Biochemist: What are we looking at, and how does the starting design sit? Please number residues straight along each chain.

Structural biologist: The target is a helix-turn-helix transcriptional regulator from Bacteroidota, a family best known for binding DNA. The binder is a nanobody.

Target: MQQENSEELSEREREVLQKIALGKTNKEVANELFISTHTVISHRKNITRKLGIKTVSGLTVYAILNQIISMEDIS
Starting design: QVQLVESGGGLVQAGDSLRLSCAASGRIGDDAIIAWFRQAPGKEREFVAAILWSDGLTYYADSVRGRFTISKDNAKNTVNLRMNSLKSEDTAIYYCAALQASSDDDDEGSKRKLYWGQGTQVTVSS

The two are predicted to dock like this:
């Protein structure tokens, strides 16, 4: 099955995904990206919808698979 | 905290099969991700396969899909990687890894750490 990219993550969505894959809370993500927690939650919903992945653990594996997080960034 | 020990590596011929095992000592959390990574000489460590501890969902890198199978054994606290149809490009040190919440983090931050085994060498000759 091929999925072409009309549902690719936006640059902002990739930044949000990176931080949730590292285990950051909505508040931490919001503070680091200078956005509201409401906006973080909206990005998470879009990420879940676009990727078809419902769990944080699944999103974390996706981030590793797609090199969105580096092994050195996990601490 | 968890400690991981890989076993099952060796020298095999192209087309052979091999089974790696990762034994975990210590706690594997319900939200843990157990994964295999590999590093070939001169290359960066790359993701191979993962299994979610709670529900057993599996994920594979495209280069191994259909040839490798990751599985877990809850009774033995192990994760296995069955590698079929091995190719010379599969030659690498294979590392077991666990991603789970750190037991040292009491602030409810739920930060995850990536724990690594020491690795097991797989060499595929043509």
């Amino acid at each position: 099955m091929q999925q072409e990219n009309s549902e690719e993550l936006s640059e902002r969505e990739r930044e949000v995904l990176q931080k949730i894959a590292l285990g950051k809370t909505n508040k931490e993500v919001a503070n680091e990206l200078f956005i509201s927690t409401h906006t973080v939650i909206s990005h998470r919903k879009n990420i879940t919808r676009k990727l078809g992945i419902k769990t944080v653990s699944g999103l974390t594996v996706y981030a590793i698979l797609n090199q969105i997080i580096s092994m050195e960034d996990i601490s | 905290q968890v400690q991981l020990v890989e076993s099952g590596g060796g020298l095999v011929q192209a087309g052979d099969s091999l089974r790696l095992s990762c034994a975990a000592s210590g706690r594997i959390g319900d939200d843990a991700i157990i994964a295999w990574f590999r590093q070939a000489p001169g290359k960066e460590r790359e993701f191979v396969a993962a299994i979610l501890w709670s529900d057993g969902l599996t994920y594979y890198a495209d280069s191994v899909r259909g040839r490798f199978t990751i599985s877990k054994d809850n009774a033995k606290n192990t994760v296995n990687l069955r590698m079929n149809s091995l190719k010379s490009e599969d030659t690498a040190i294979y590392y077991c890894a666990a991603l789970q919440a750190s037991s040292d983090d009491d602030d409810e931050g739920s930060k995850r750490k990536l724990y690594w085994g020491q690795g097991t060498q797989v060499t595929v000759s043509s």

Structures and verdicts alike come from computation: each label reflects a predicted interface score, not a measured affinity. In the starting model, the nanobody covers a largely greasy patch. Binder I33 (CDR1) touches target S57, T60 and V61. Framework F37 and F47 reach target I64, M71, V61 and L65, with A50 and Y59 of CDR2 also near V61. In CDR3, L99 and L114 meet target I74, L114 also meets M71, and R112 hydrogen-bonds to T60. The backbone of D31 hydrogen-bonds to S57.

Biochemist: Start with a paired replacement: L52->V in CDR2 and G109->A in CDR3. L52 rests on target S57, while G109 only grazes G23. What happens?

Structural biologist: The pair is computed to be favorable, so both replacements are carried forward. V52 still rests on S57, and A109 has no steady contact. Perhaps a smaller aliphatic side chain suits the spot beside S57, but this design cannot divide the credit between the two.

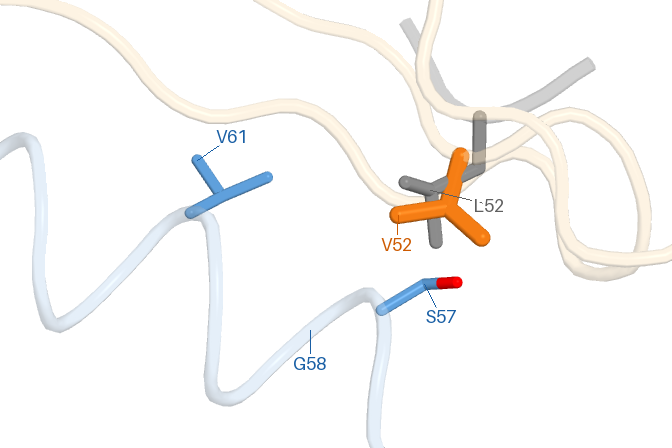
L52->V, with the old side chain in gray, the new one in orange and target residues S57, G58 and V61 in blue. Throughout, dashed lines are the polar contacts of just the one model drawn; the text counts only contacts that most of the models share.

Biochemist: Next is S54->G, also in CDR2. S54 has no steady contact with the target. Does removing its side chain matter?

Structural biologist: This replacement is computed to be favorable too, and G54 joins the best design so far. It makes no steady contact either. Elsewhere, L114 gains contact with target M71 while W116 loses it. That exchange doesn't clearly explain the gain.

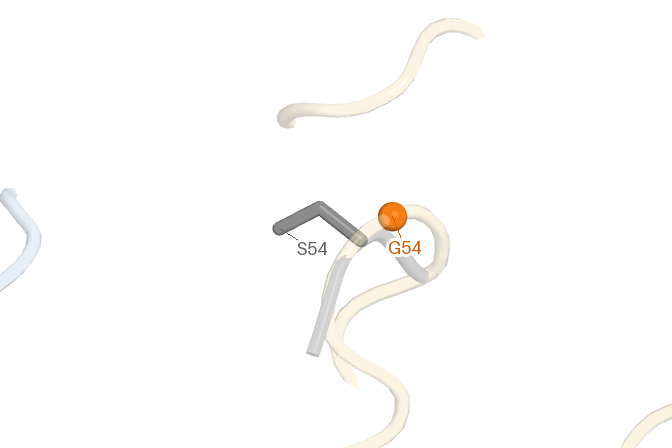
S54->G in close-up, with no target residue near enough to be drawn.

Biochemist: Now CDR1: I33->Y puts an aromatic ring with a hydroxyl where isoleucine touches S57, T60 and V61. How does it fare?

Structural biologist: Strongly unfavorable, by computation, so I33 stays. The model cannot place the tyrosine variant dependably, which leaves no new contacts to read. The likely problem is size: the ring is bulkier than the isoleucine already filling this site.

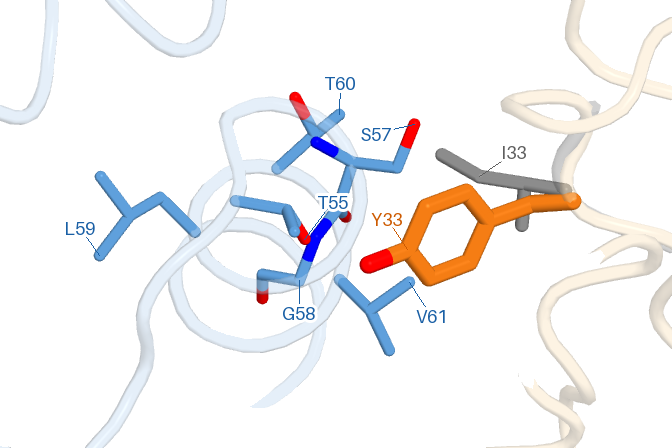
I33->Y laid onto the earlier design's pose, with target residues T55, S57, G58, L59, T60 and V61.

Biochemist: What about V52->L, with A109 and G54 left in place?

Structural biologist: It is computed to be unfavorable, and V52 is kept. Leucine still touches S57, and W116 regains contact with M71, so the contact list alone wouldn't predict a loss. Valine's smaller size may simply fit better here. This comparison isolates position 52, whereas the first pair did not.

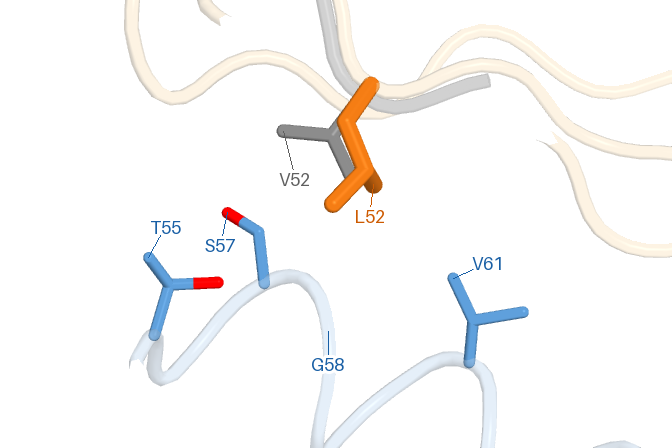
V52->L beside target residues T55, S57, G58 and V61.

Biochemist: In CDR3, L99 now touches both M71 and I74 of the target. Suppose L99->H?

Structural biologist: That replacement is computed to be strongly unfavorable; the best design so far is unchanged. No trustworthy placement emerges for the variant. Histidine is more polar than leucine, so it is probably a poorer partner for methionine and isoleucine.

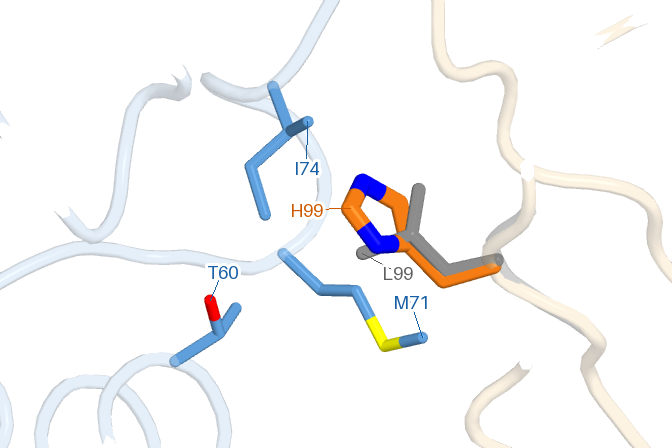
L99->H laid onto the earlier design's pose, near target residues T60, M71 and I74.

Biochemist: L114 rests on M71. Would L114->W, with a much larger surface, do more?

Structural biologist: It does more in contacts but not in score: the design is computed to be strongly unfavorable and is set aside. The binder shifts, and W114 meets I64 and I74 instead of M71. F37 reaches I74, R45 reaches M71, and the side chain of W116 hydrogen-bonds to the backbone of I74. In exchange, A50 loses V61, L99 loses I74, and R112 loses a hydrogen bond to the backbone of A21. Tryptophan's bulk probably forces that rearrangement.

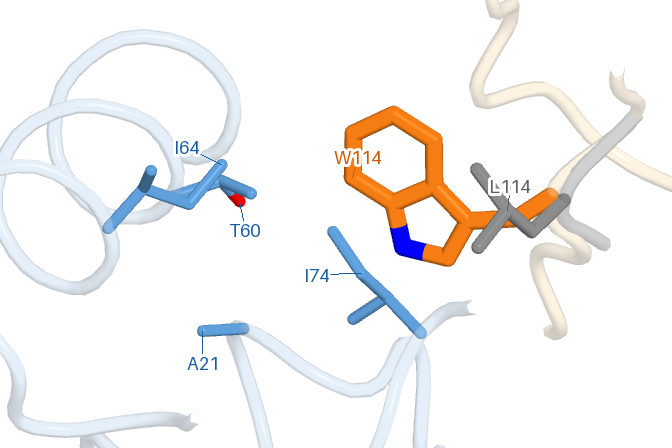
L114->W, with the old binder laid onto the new pose and target residues A21, T60, I64 and I74 shown.

Biochemist: D30->S in CDR1 removes a negative charge from a residue without steady target contact. Any effect?

Structural biologist: It is computed to be neutral, so D30 remains. Neither side chain holds a steady contact, which fits a position that has little direct say in the interface.

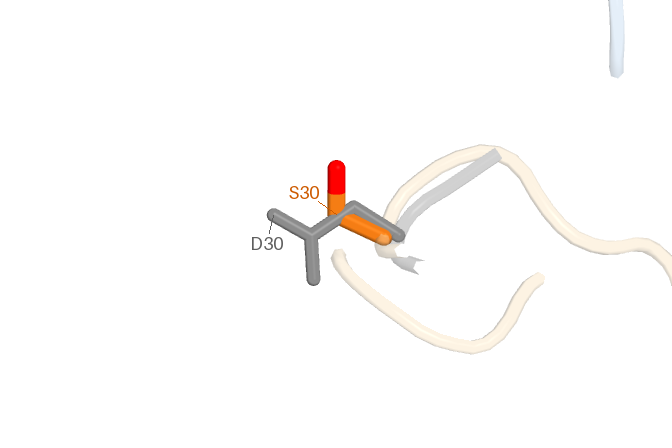
D30->S in close-up, with no target residue near enough to be drawn.

Biochemist: A97, at the start of CDR3, makes only slight contact with M71. What does A97->P do?

Structural biologist: It is computed to be strongly unfavorable, and A97 stays. The slight contact disappears and the pose moves: L114 gains I74, but F47 loses V61 and L99 loses I74. Proline restricts the backbone, which may disturb how the loop presents its neighbors.

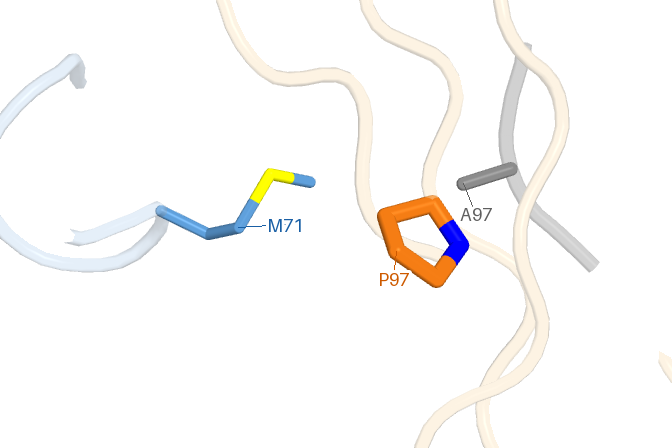
A97->P near target residue M71.

Biochemist: R112 hydrogen-bonds to T60 and to the backbone of A21. R112->K keeps the positive charge. Is that enough?

Structural biologist: Apparently not: the replacement is computed to be strongly unfavorable, and R112 is retained. The lysine variant has no reliable placement. Lysine offers fewer hydrogen-bonding groups than arginine, so charge alone may not make up for what is lost.

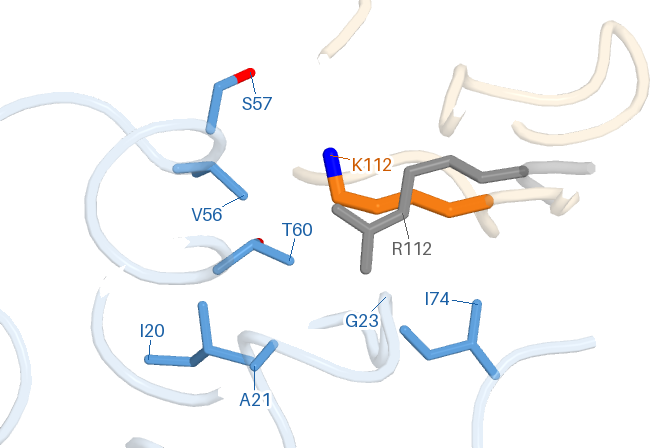
R112->K among target residues I20, A21, G23, V56, S57, T60 and I74.

Biochemist: Try another pair: V52->L with E108->D. The second keeps its negative charge but shortens the side chain, and E108 has no steady contact.

Structural biologist: Together they are computed to be unfavorable, and neither is adopted. L52 again rests on S57, and D108 gains no steady contact. Since V52->L is also unfavorable by itself, it may account for the loss; the share owed to E108->D remains unknown.

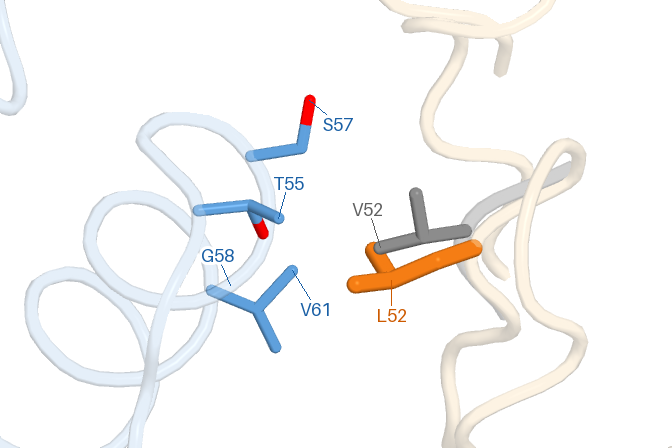
V52->L in the paired design, beside target residues T55, S57, G58 and V61.

Biochemist: And A97->S combined with L99->Y?

Structural biologist: The combination is computed to be strongly unfavorable, leaving both original residues in place. S97 loses the slight M71 contact. Y99 keeps I74, adds T60 and hydrogen-bonds to the backbone of A21, but gives up M71. Meanwhile F47 and A50 lose V61, and R112 loses its bond to A21. Tyrosine's larger, more polar side chain may upset the greasy packing, though the pair hides each replacement's share.

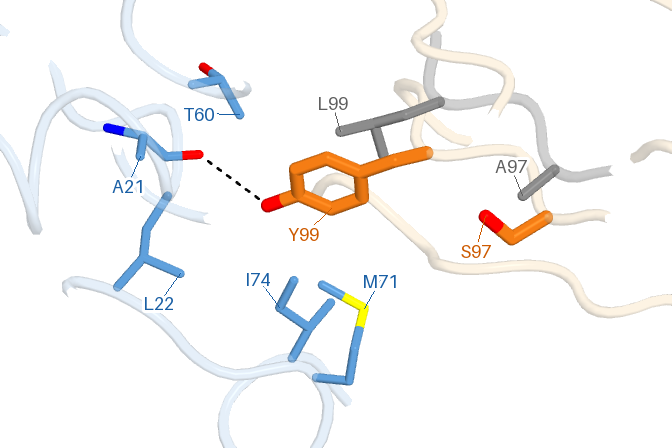
A97->S and L99->Y, with target residues A21, L22, T60, M71 and I74.

Biochemist: Back to position 114. Does L114->Y behave differently from tryptophan?

Structural biologist: No, it too is computed to be strongly unfavorable, and L114 stays. Y114 hydrogen-bonds to the backbone of A21 and touches I74, but loses M71. The pose shifts: K111 forms a salt bridge with E28, while R112 touches V56 and pairs backbone to backbone with G23. Against those gains, F47 and A50 lose V61, and L99 loses I74. A bulky aromatic again seems a poor substitute for leucine.

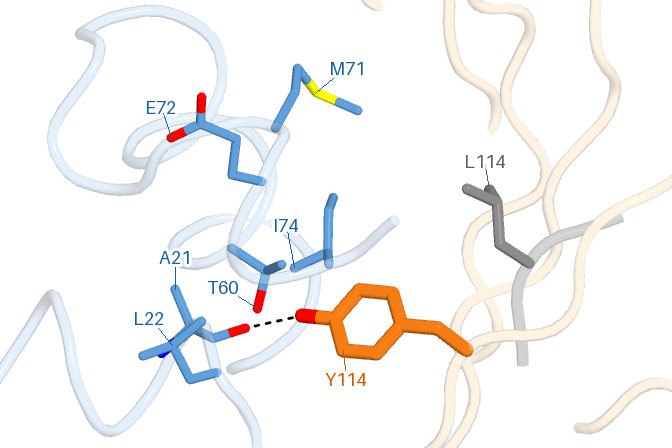
L114->Y, with target residues A21, L22, T60, M71, E72 and I74.

Biochemist: If a ring is too large at position 33, what about the small I33->A?

Structural biologist: It is computed to be unfavorable, though less severely than I33->Y, and I33 is kept. A33 has only faint contact with S57 and V61. The pose shifts, bringing R45 to M71, L99 to T60 and R112 to V56, but F47 loses I64, V52 loses S57 and R112 loses A21. Alanine probably leaves too little greasy surface.

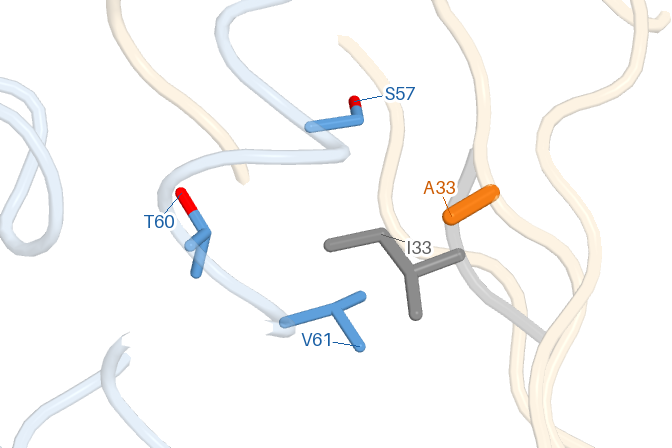
I33->A near target residues S57, T60 and V61.

Biochemist: Y59 in CDR2 rests on V61. What if Y59->R brings in a positive charge?

Structural biologist: This one is computed to be strongly unfavorable, so Y59 remains. The arginine variant cannot be placed with confidence. A charged side chain is likely a poor match for valine here.

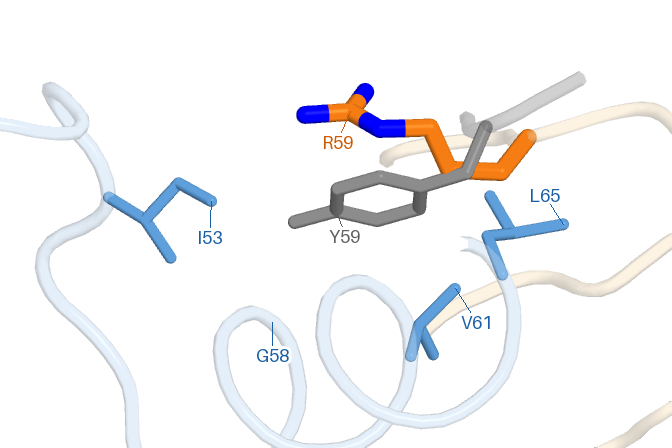
Y59->R near target residues I53, G58, V61 and L65.

Biochemist: Consider I33->N together with L114->Y. Asparagine is smaller than tyrosine, but polar.

Structural biologist: The pair is computed to be strongly unfavorable, and the best design so far stands. N33 hydrogen-bonds to the backbone of S57 but loses T60 and V61; Y114 exchanges M71 for I74. In the shifted pose Y59 gains G58, L99 trades I74 for T60, and R112 trades its bonds to A21 and T60 for contact with V56. Y114 is already strongly unfavorable alone, so asparagine's own effect is unresolved.

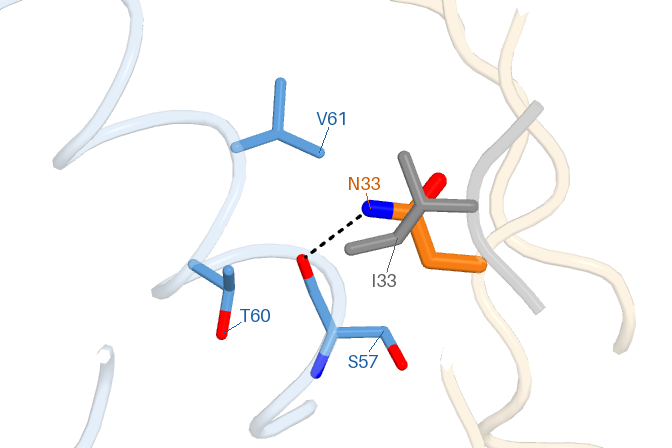
I33->N from the paired design, near target residues S57, T60 and V61.

Biochemist: One more aromatic at that site: I33->W?

Structural biologist: Strongly unfavorable again, by computation, and I33 holds its place. The tryptophan variant has no dependable placement. As with tyrosine, excess bulk is the plausible reason.

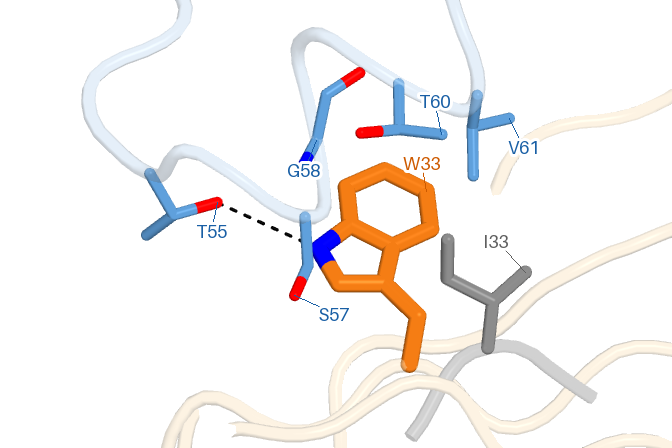
I33->W near target residues T55, S57, G58, T60 and V61.

Biochemist: Finally, S110->I in CDR3 replaces a small polar residue, without steady contact, with a greasy one. What follows?

Structural biologist: It is computed to be favorable, and I110 is carried forward. I110 now rests on V56, a sensible match of two greasy side chains. Around it, A109 touches T25, the backbone of E108 hydrogen-bonds to R44, and the side chain of K111 hydrogen-bonds to the backbone of G23. R112 gives up its bonds to A21 and T60, so the gain comes with a rearranged loop.

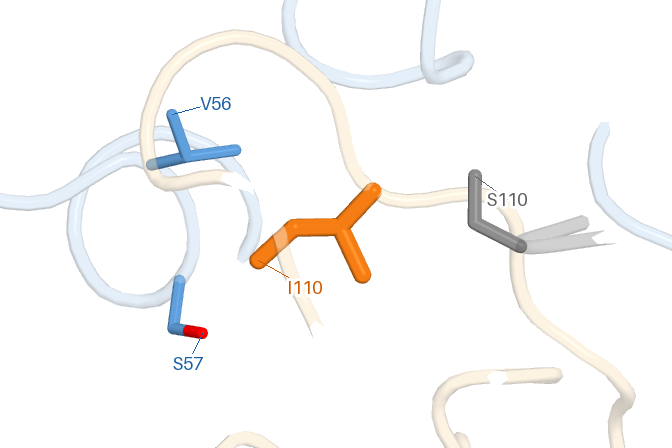
S110->I, with the old binder laid onto the new pose and target residues V56 and S57 shown.

Biochemist: So which design finishes best?

Structural biologist: The one carrying V52, G54, A109 and I110. It is computed to be strongly favorable against the start, with a confidently predicted interface.

Final design: QVQLVESGGGLVQAGDSLRLSCAASGRIGDDAIIAWFRQAPGKEREFVAAIVWGDGLTYYADSVRGRFTISKDNAKNTVNLRMNSLKSEDTAIYYCAALQASSDDDDEAIKRKLYWGQGTQVTVSS

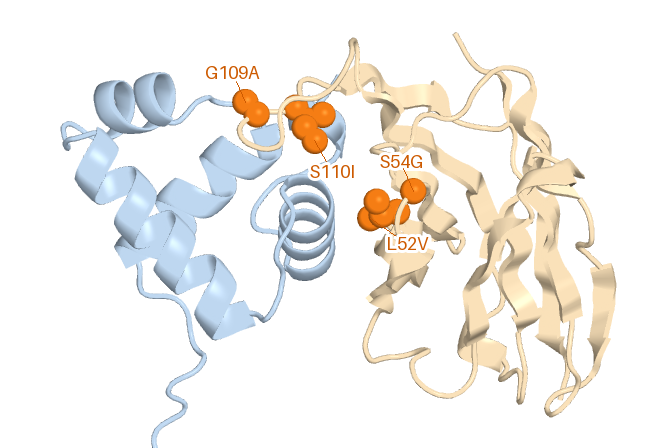
The whole final complex, with the target in pale blue, the binder in pale orange and the side chains that differ from the start as orange spheres.

Biochemist: What does this target want from a binder?

Structural biologist: The predictions favor a greasy core with selective polar contacts at its edge. At position 33, they favor isoleucine, touching S57, T60 and V61; alanine appears too small, and tyrosine and tryptophan too large. Valine is preferred to leucine at 52, beside S57. Y59 is favored over arginine near V61.

In CDR3, leucine is favored at 99 and 114, facing M71, with L99 also meeting I74. Histidine at 99 and large aromatics at 114 are best avoided; tyrosine at 99 looks doubtful, but was seen only alongside A97->S. Proline at 97 is disfavored. Isoleucine at 110 gains V56.

For polar contacts, R112 is favored over lysine even though its partners change: in the final model it hydrogen-bonds to S57. There, K111 also forms a salt bridge with E28. F37 and F47 complete the greasy surface, but no replacement tests them. The benefit of G54 has no clear contact explanation, and that of A109 is never isolated. Above all, more contacts do not guarantee a better prediction: W114 gains several and still scores far worse.